Mutating an antibody Fv against a Thermoprotei metallopeptidase-domain protein

The target was a putative phage metallopeptidase domain-containing protein from Thermoprotei, possibly just one domain of it.

Target sequence: MIKYVRSRDGEDLLRDIVIILGLDYINLDRVRVVYSYGAKSKAIARIWAVPKIVIETFNLEPLYVIELVSERFDRLSNEDKIKVMIHEILHIPYKFSGGLRAHGRKVNSREVNKLYKKYIKLKEKRI

Starting Fv: VH: QVQLVQSGAEMKKPGASVKVSCKASGYTFTYSLIHWVRQAPGQGLEWMGWISFGSGDTNYAQKFQDWVTMTRDTSINTAYMELRLRSDDTAVYYCARSWDYYTSQIFFDWGQGTLVTVSS VL: DIQMTQSPSFLSASVGDRVTITCRASQGIDIFVAWYQQKPGKAPKLLIYADDLLRRGVPSRFGGSGSGTEFTLTISSLQPEDFATYYCQQHYRLPLTFGPGTKVEIK

The predicted pose of the binder on its target:
């Protein structure tokens, strides 16, 4: 049975990335991060969205959950943890409208690496 | 949509003070520095300083250090800039939001501006 | 203090033209430049920060480049709504400073 546990350190990382990269279209109150245990996924992380048909039919606001597959995610370096989180964030649509962006020109390893380098540079500059 | 709404235009004499308000709608200032930037008629942009909405800490440009006071009221999500006016302080005064960590020096959102006219 | 300069001060161009505006810093500021658009009677609007990161909702025809002391804003195909004054700003060190602006007029 898969167990999901709210990830405080994952939500801190999400907040840090969103703030540092200036991704102000992301409503941090509507994105959660969980660890999963016992998942049979080959993925390191996954993002879940309330389906658009549910949002539209019930006149809801979008909600997202980023799942960190504990068995694979916990062993990553800090750099790779940041890159994985950036990758999941890139699936969130620019309008914060519900649903997920597919892999392509805007969700790929090259874009993740570009944003990671900017994240490190911006992190060097603090008040 | 995030909006910063400023108080209305003011006409003042030299030696008076003005207090301009800046209220957020659509979000709270929790992660924000609030900057004040002015623009004299036909001129460019001049940074005056910032206030951390969370802590209340301030950092003023040296030119304004003895003339400006920045405050905030967390209960109504509002920042204030008070300036002791001189004859050359006619300008549009803008508030602008940044985030209070690593993007603290980038102006993501701007208020509509408040014209302060100083006439002798 | 870090002084920012811009060139040209004025530029007249037609719809569809590629427009390039240059900003120079008096000392090295790495990638820490932002660009703002301001229309008459309006507040500035953030276009680009950290050299080449576009703010959400900014059209892809806007691009930034540069490093160190020289930076450019490019509009790949000028549109009628791009008639405005453009300011660069260093976000490297306090006090924060802006370039003097470049006014873009449409022929």
């Amino acid at each position: 049975m898969i167990k999901y546990v709210r990830s405080r350190d994952g939500e801190d990382l999400l907040r840090d990335i969103v703030i540092i990269l200036g991704l102000d279209y992301i409503n941090l109150d509507r994105v959660r991060v969980v660890y999963s245990y016992g998942a049979k996924s080959k993925a390191i992380a996954r993002i879940w969205a309330v389906p658009k048909i549910v949002i539209e039919t019930f006149n809801l606001e979008p909600l997202y959950v980023i799942e960190l597959v504990s068995e694979r995610f916990d062993r990553l370096s800090n750099e790779d943890k940041i890159k994985v989180m950036i990758h999941e964030i890139l699936h969130i649509p620019y309008k914060f409208s519900g649903g997920l962006r597919a892999h392509g020109r805007k969700v790929n390893s090259r874009e993740v690496n570009k944003l990671y380098k900017k994240y490190i540079k911006l992190k060097e500059k603090r008040i | 949509q995030v909006q910063l709404v400023q108080s209305g235009a003011e006409m003042k004499k030299p030696g008076a003070s003005v207090k301009v308000s800046c209220k957020a709608s659509g979000y709270t200032f929790t992660y924000s520095l609030i900057h004040w930037v002015r623009q004299a008629p036909g001129q460019g942009l001049e940074w005056m300083g910032w206030i951390s909405f969370g802590s209340g800490d301030t950092n003023y440009a040296q030119k304004f250090q003895d003339w400006v006071t920045m405050t905030r009221d967390t209960s109504i999500n509002t920042a204030y800039m008070e300036l002791r006016l001189r004859s050359d302080d006619t300008a549009v005064y803008y508030c602008a939001r940044s985030w209070d960590y690593y993007t603290s020096q980038i102006f993501f959102d701007w208020g509509q501006g408040t014209l302060v006219t100083v006439s002798s | 203090d870090i002084q920012m300069t811009q060139s040209p001060s004025f530029l007249s161009a037609s719809v569809g033209d590629r427009v390039t505006i240059t900003c120079r810093a008096s000392q090295g500021i790495d990638i820490f430049v932002a660009w703002y658009q301001q229309k008459p009677g309006k507040a500035p609007k953030l276009l680009i920060y950290a050299d080449d990161l576009l703010r959400r909702g900014v059209p892809s025809r806007f691009g930034g480049s540069g490093s160190g002391t020289e930076f450019t804003l490019t509009i790949s195909s000028l549109q009628p709504e791009d008639f405005a004054t453009y300011y660069c700003q260093q976000h490297y060190r306090l006090p924060l400073t802006f370039g003097p602006g470049t006014k873009v007029e449409i022929k």

The starting design sat across two stretches of the target: a helix running into a loop, roughly R15 to Y25, and the lysine-rich C-terminal end, K118 to R126. Heavy Y31, W99 and T103 gathered around target I19, while heavy Y102 lay against target I20, K123 and R126. Light D30 and D52 formed salt bridges with target K121 and K118, and light R55 and R56 both paired with target D24. Numbering runs sequentially along each chain, not by an antibody scheme.

Every structure and outcome here was computed, with effects judged by comparing modelled interfaces rather than by measurement. Each trial was built on the incumbent, meaning the best design up to that point.

Trial 1. Light R56D with light Y92E gave a large decrease in predicted binding. Light R56, in CDR-L2, had formed a salt bridge with target D24 and rested against Y25 and Y94. Light Y92, in CDR-L3, had lain against target K125 and made a backbone hydrogen bond to it. The variant could not be placed reliably, so its contacts were unknown. An aspartate facing target D24 would probably turn attraction into repulsion, but the lost aromatic ring may also have mattered.

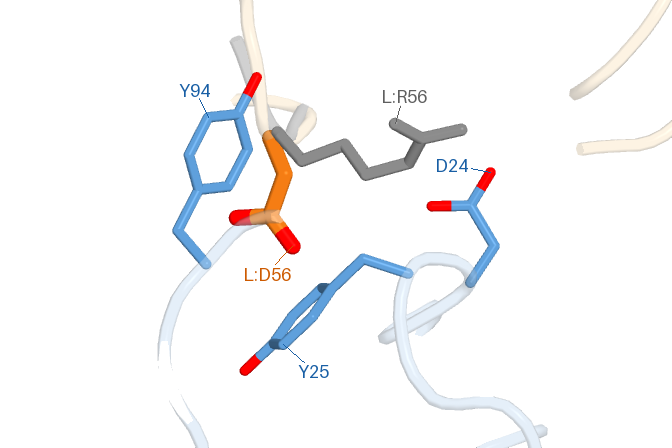
Light R56D near target D24, Y25 and Y94, with the old side chain gray, the new one orange and target residues blue. Here and below, any dashes link polar atoms that lie close in one sampled model; only those that persist from model to model count as bonds in the text.

Trial 2. With light L53Y and light R56H, the modelled grip on the target loosened. Light L53 had leaned on target K118, and the model settled on no dependable arrangement for either replacement. Histidine is shorter than arginine and mostly uncharged, so it would probably give up the salt bridge to target D24. Tyrosine might also have been too bulky beside target K118.

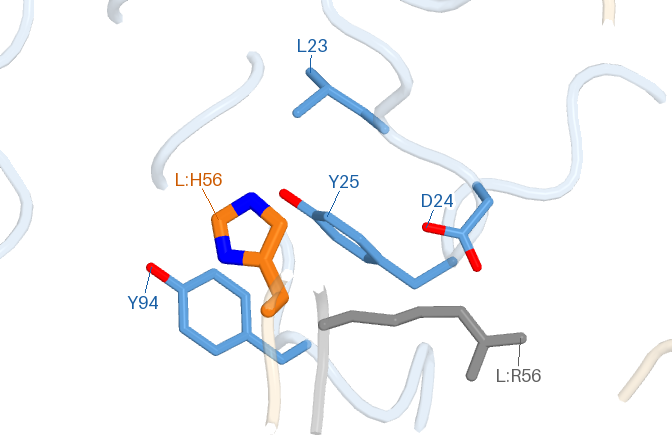
Light R56H shown with target L23, D24, Y25 and Y94.

Trial 3. Once heavy S104R was introduced, binding was expected to drop far below the incumbent's. This CDR-H3 serine had made no consistent target contact, and the variant's placement was uncertain, so the contacts offered no explanation. One possibility was that a long, positive side chain fitted poorly near the target's basic tail.

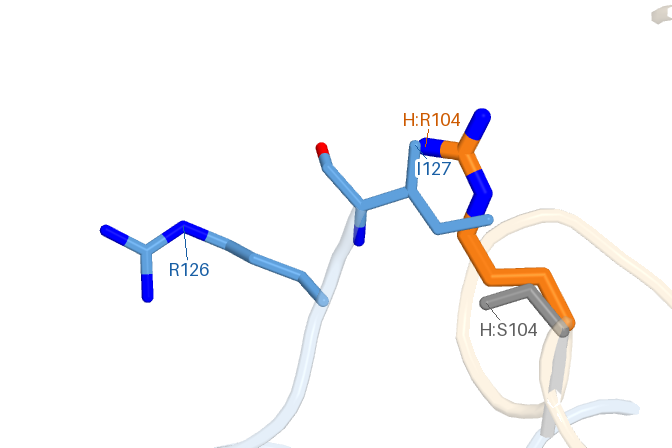
Heavy S104R, with the variant overlaid on the earlier design's pose, alongside target R126 and I127.

Trial 4. Given heavy F108L and light Y49F, the variant was expected to fall short of the incumbent. Heavy F108, in CDR-H3, had rested on target G22, where the lack of a side chain lets a flat ring approach the backbone. Light Y49, a framework residue, had touched target L21 and hydrogen-bonded to its backbone. No trustworthy complex emerged. Leucine lacks the flat face and phenylalanine lacks the hydroxyl, so either mutation could have been responsible.

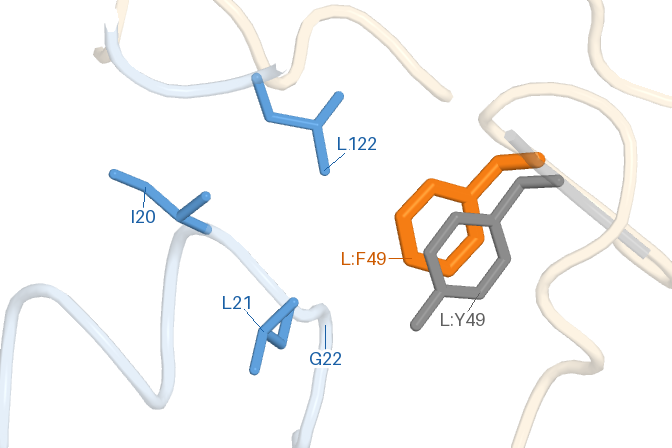
Light Y49F shown with target I20, L21, G22 and L122.

Trial 5. For heavy W99F with light F32Y, the computed verdict was a gain. Heavy W99, in CDR-H3, had touched only target I19, whereas phenylalanine nestled against V18, I19, G22, L23 and D24. The smaller ring seemingly fitted more closely where the helix turned into the loop. In CDR-L1, light Y32 kept target L122 and K125 but let go of K121.

Nearby, heavy S104 gained a hydrogen bond to the target I19 backbone, heavy Y31 reached target L28, and heavy Y102 traded target I20 and K123 for K125. Neither mutation was tested alone, and both were carried forward in the new incumbent.

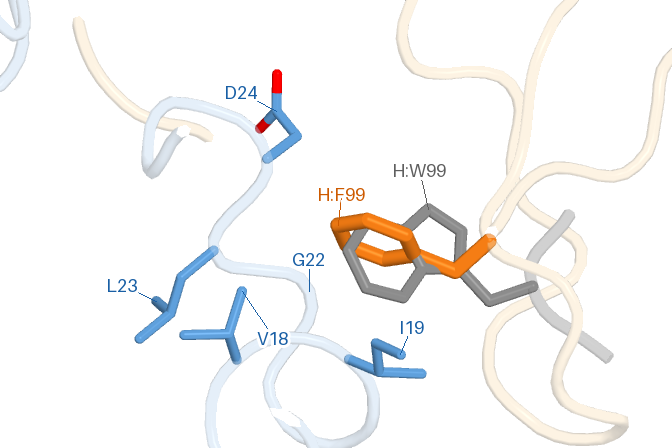
Heavy W99F shown with target V18, I19, G22, L23 and D24.

Trial 6. Light R55H produced an increase in predicted binding. The CDR-L2 arginine's salt bridge with target D24 gave way to a histidine that hydrogen-bonded to the same residue and sat against it. Heavy R97 picked up a salt bridge to that aspartate, and light R56 came to rest on it too. A compact hydrogen-bonding partner probably left room for its neighbours to close around the carboxylate. This variant became the incumbent.

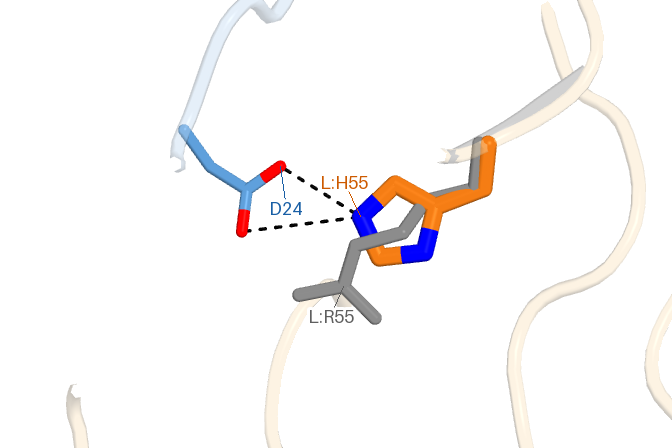
Light R55H shown with target D24.

Trial 7. Under heavy F107H and light D30S, the predicted hold on the target slackened sharply. Heavy F107, in CDR-H3, had had no regular target contact, while the histidine reached target G22. In CDR-L1, the salt bridge from light D30 to target K121 dwindled to a glancing touch from serine. Losing that charge pair was a plausible cause, although the more polar residue at heavy 107 could also have unsettled its loop.

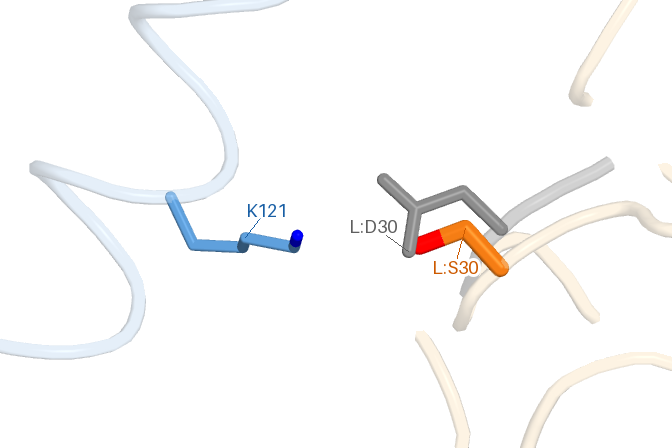
Light D30S shown with target K121.

Trial 8. When heavy S104R was tried on the updated incumbent, expected binding decreased greatly. By now the serine was hydrogen-bonded to the backbone of target I19, and the arginine variant could not be positioned with confidence. A small hydroxyl can tuck against a helix end where arginine would likely clash. Since the mutation had also fared badly before that bond existed, bulk or charge seemed a fuller explanation than the bond alone.

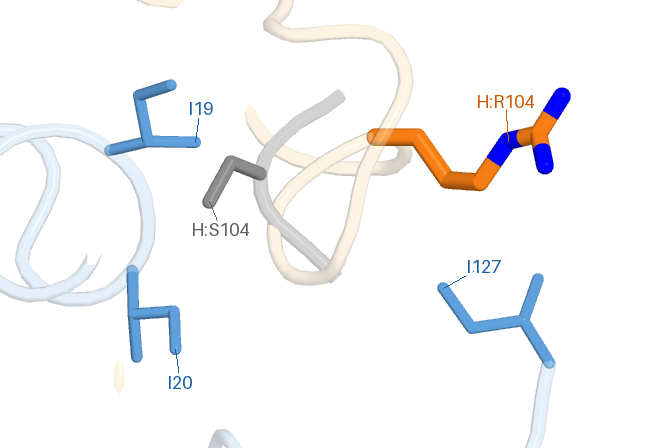
Heavy S104R shown with target I19, I20 and I127.

Trial 9. Carrying heavy T30R and heavy S104R, the variant was predicted to trail the incumbent by a wide margin. In CDR-H1, heavy R30 formed a salt bridge with target D29, where threonine had made no lasting contact. Heavy R104, however, lost the serine's backbone bond and found no stable partner. Heavy Y31, Y102 and T103 also came away from target I19, I127 and K125, respectively. A new charge pair at the edge apparently could not offset disruption in the middle.

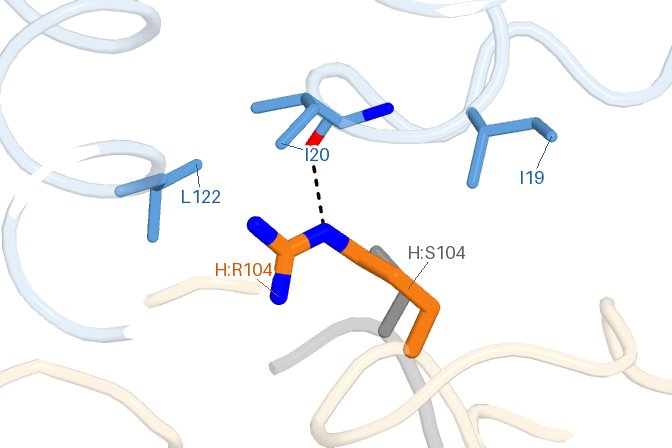
Heavy S104R shown with target I19, I20 and L122.

Trial 10. The modelled verdict on heavy F107H with heavy D109E was a large loss. Heavy D109, in CDR-H3, had sat close to the like charge of target D24, while heavy F107 had no consistent target partner. The variant's position was too uncertain to read contacts from. Glutamate keeps the negative charge and extends its reach, which might have worsened the repulsion. Heavy F107H had now appeared in two poor variants, though never alone.

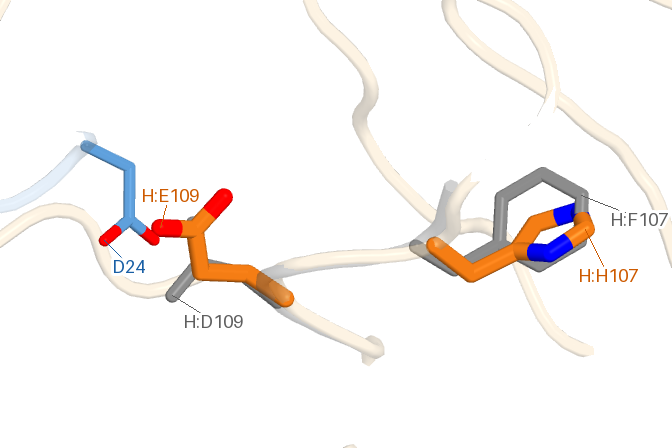
Heavy D109E and heavy F107H shown with target D24.

Trial 11. Heavy S104R together with heavy D109E brought a steep decrease in computed binding. The incumbent had the serine's bond to the target I19 backbone and the aspartate near target D24, but the variant yielded no reliable structure. Heavy S104R had been very damaging by itself, so this trial said little about the glutamate.

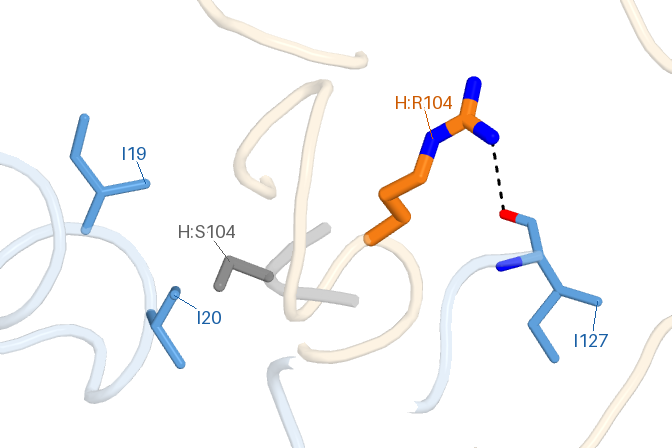
Heavy S104R shown with target I19, I20 and I127.

Trial 12. With light D52G and light Y92F, the expected grip became much looser. Glycine in CDR-L2 gave up the salt bridge to target K118, although light D51 gained a backbone hydrogen bond to that lysine. Light F92 shifted its packing and backbone bond from target K125 to R126. The missing charge, a more flexible loop or the shifted ring could each have contributed.

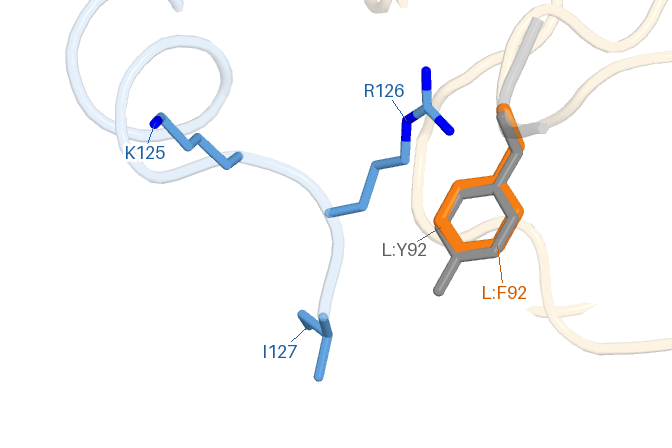
Light Y92F shown with target K125, R126 and I127.

Trial 13. After light I31A, binding was expected to fall well below the incumbent's. This CDR-L1 isoleucine had pressed against target K121, and alanine did not maintain the contact. Farther away, heavy F99 lost target V18, heavy T103 lost target K125, and light H55 no longer rested on target D24. Heavy Y101 gained a hydrogen bond and packing with target R126, which did not compensate. Lysine has a long hydrocarbon stem, and supporting it probably helped seat the whole Fv.

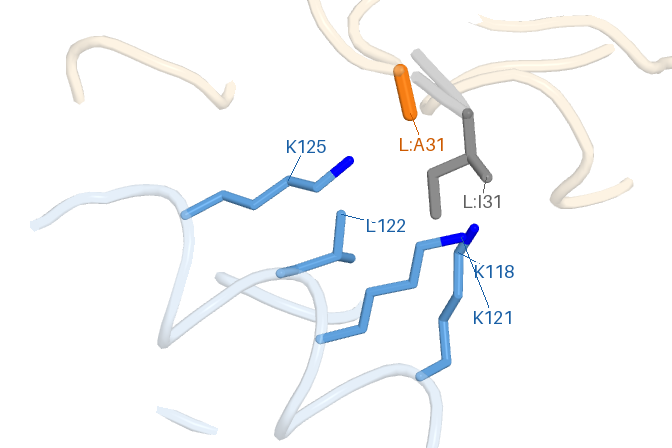
Light I31A shown with target K118, K121, L122 and K125.

Trial 14. Given heavy T28S and heavy I106T, the variant was expected to surpass the incumbent. Heavy 28, in CDR-H1, only grazed target D29 before and after, and heavy 106, in CDR-H3, had no persistent target contact in either form. Their own contacts therefore did not explain the gain.

Elsewhere, heavy Y27 met target Y25, and heavy Y101 and T103 hydrogen-bonded to the backbones of target K123 and L122, while light Y92 lost its backbone bond to target K125. The smaller side chains may have let the loops settle differently. Both mutations were kept.

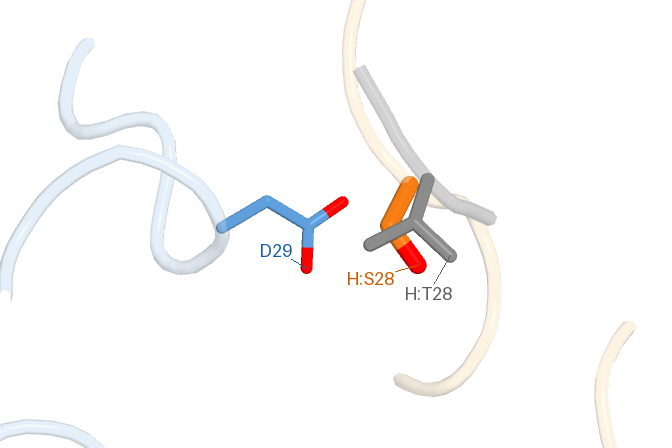
Heavy T28S shown with target D29.

That variant was the best overall, with a confidently modelled interface and predicted binding far better than the start's. It carried heavy T28S, W99F and I106T, plus light F32Y and R55H.

Final Fv: VH: QVQLVQSGAEMKKPGASVKVSCKASGYSFTYSLIHWVRQAPGQGLEWMGWISFGSGDTNYAQKFQDWVTMTRDTSINTAYMELRLRSDDTAVYYCARSFDYYTSQTFFDWGQGTLVTVSS VL: DIQMTQSPSFLSASVGDRVTITCRASQGIDIYVAWYQQKPGKAPKLLIYADDLLHRGVPSRFGGSGSGTEFTLTISSLQPEDFATYYCQQHYRLPLTFGPGTKVEIK

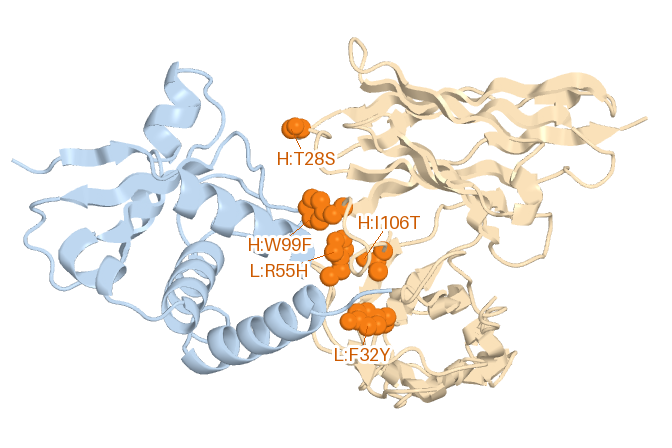
The whole final complex, with the target pale blue, the binder pale orange and side chains that differ from the start as orange spheres.

Taken together, the predictions favored a binder that held both stretches of the target. Around target V18 to D24, the best design used aromatic rings at heavy 99, heavy 108 and light 49, with a small serine at heavy 104 bonding to the backbone. Target D24 was best served by histidine at light 55 alongside arginine at light 56. Along the basic C-terminal stretch, the favored arrangement had aspartates at light 30 and 52, a substantial hydrophobic side chain at light 31, and tyrosines at light 32, light 92 and heavy 102 against target K125.

The clearest things to avoid were arginine at heavy 104 and alanine at light 31, each predicted to be very costly alone. Paired mutations gave less certain warnings against removing the salt bridges to target D24, K118 and K121 from light 56, 52 and 30, putting histidine at heavy 107, or lengthening the acid at heavy 109.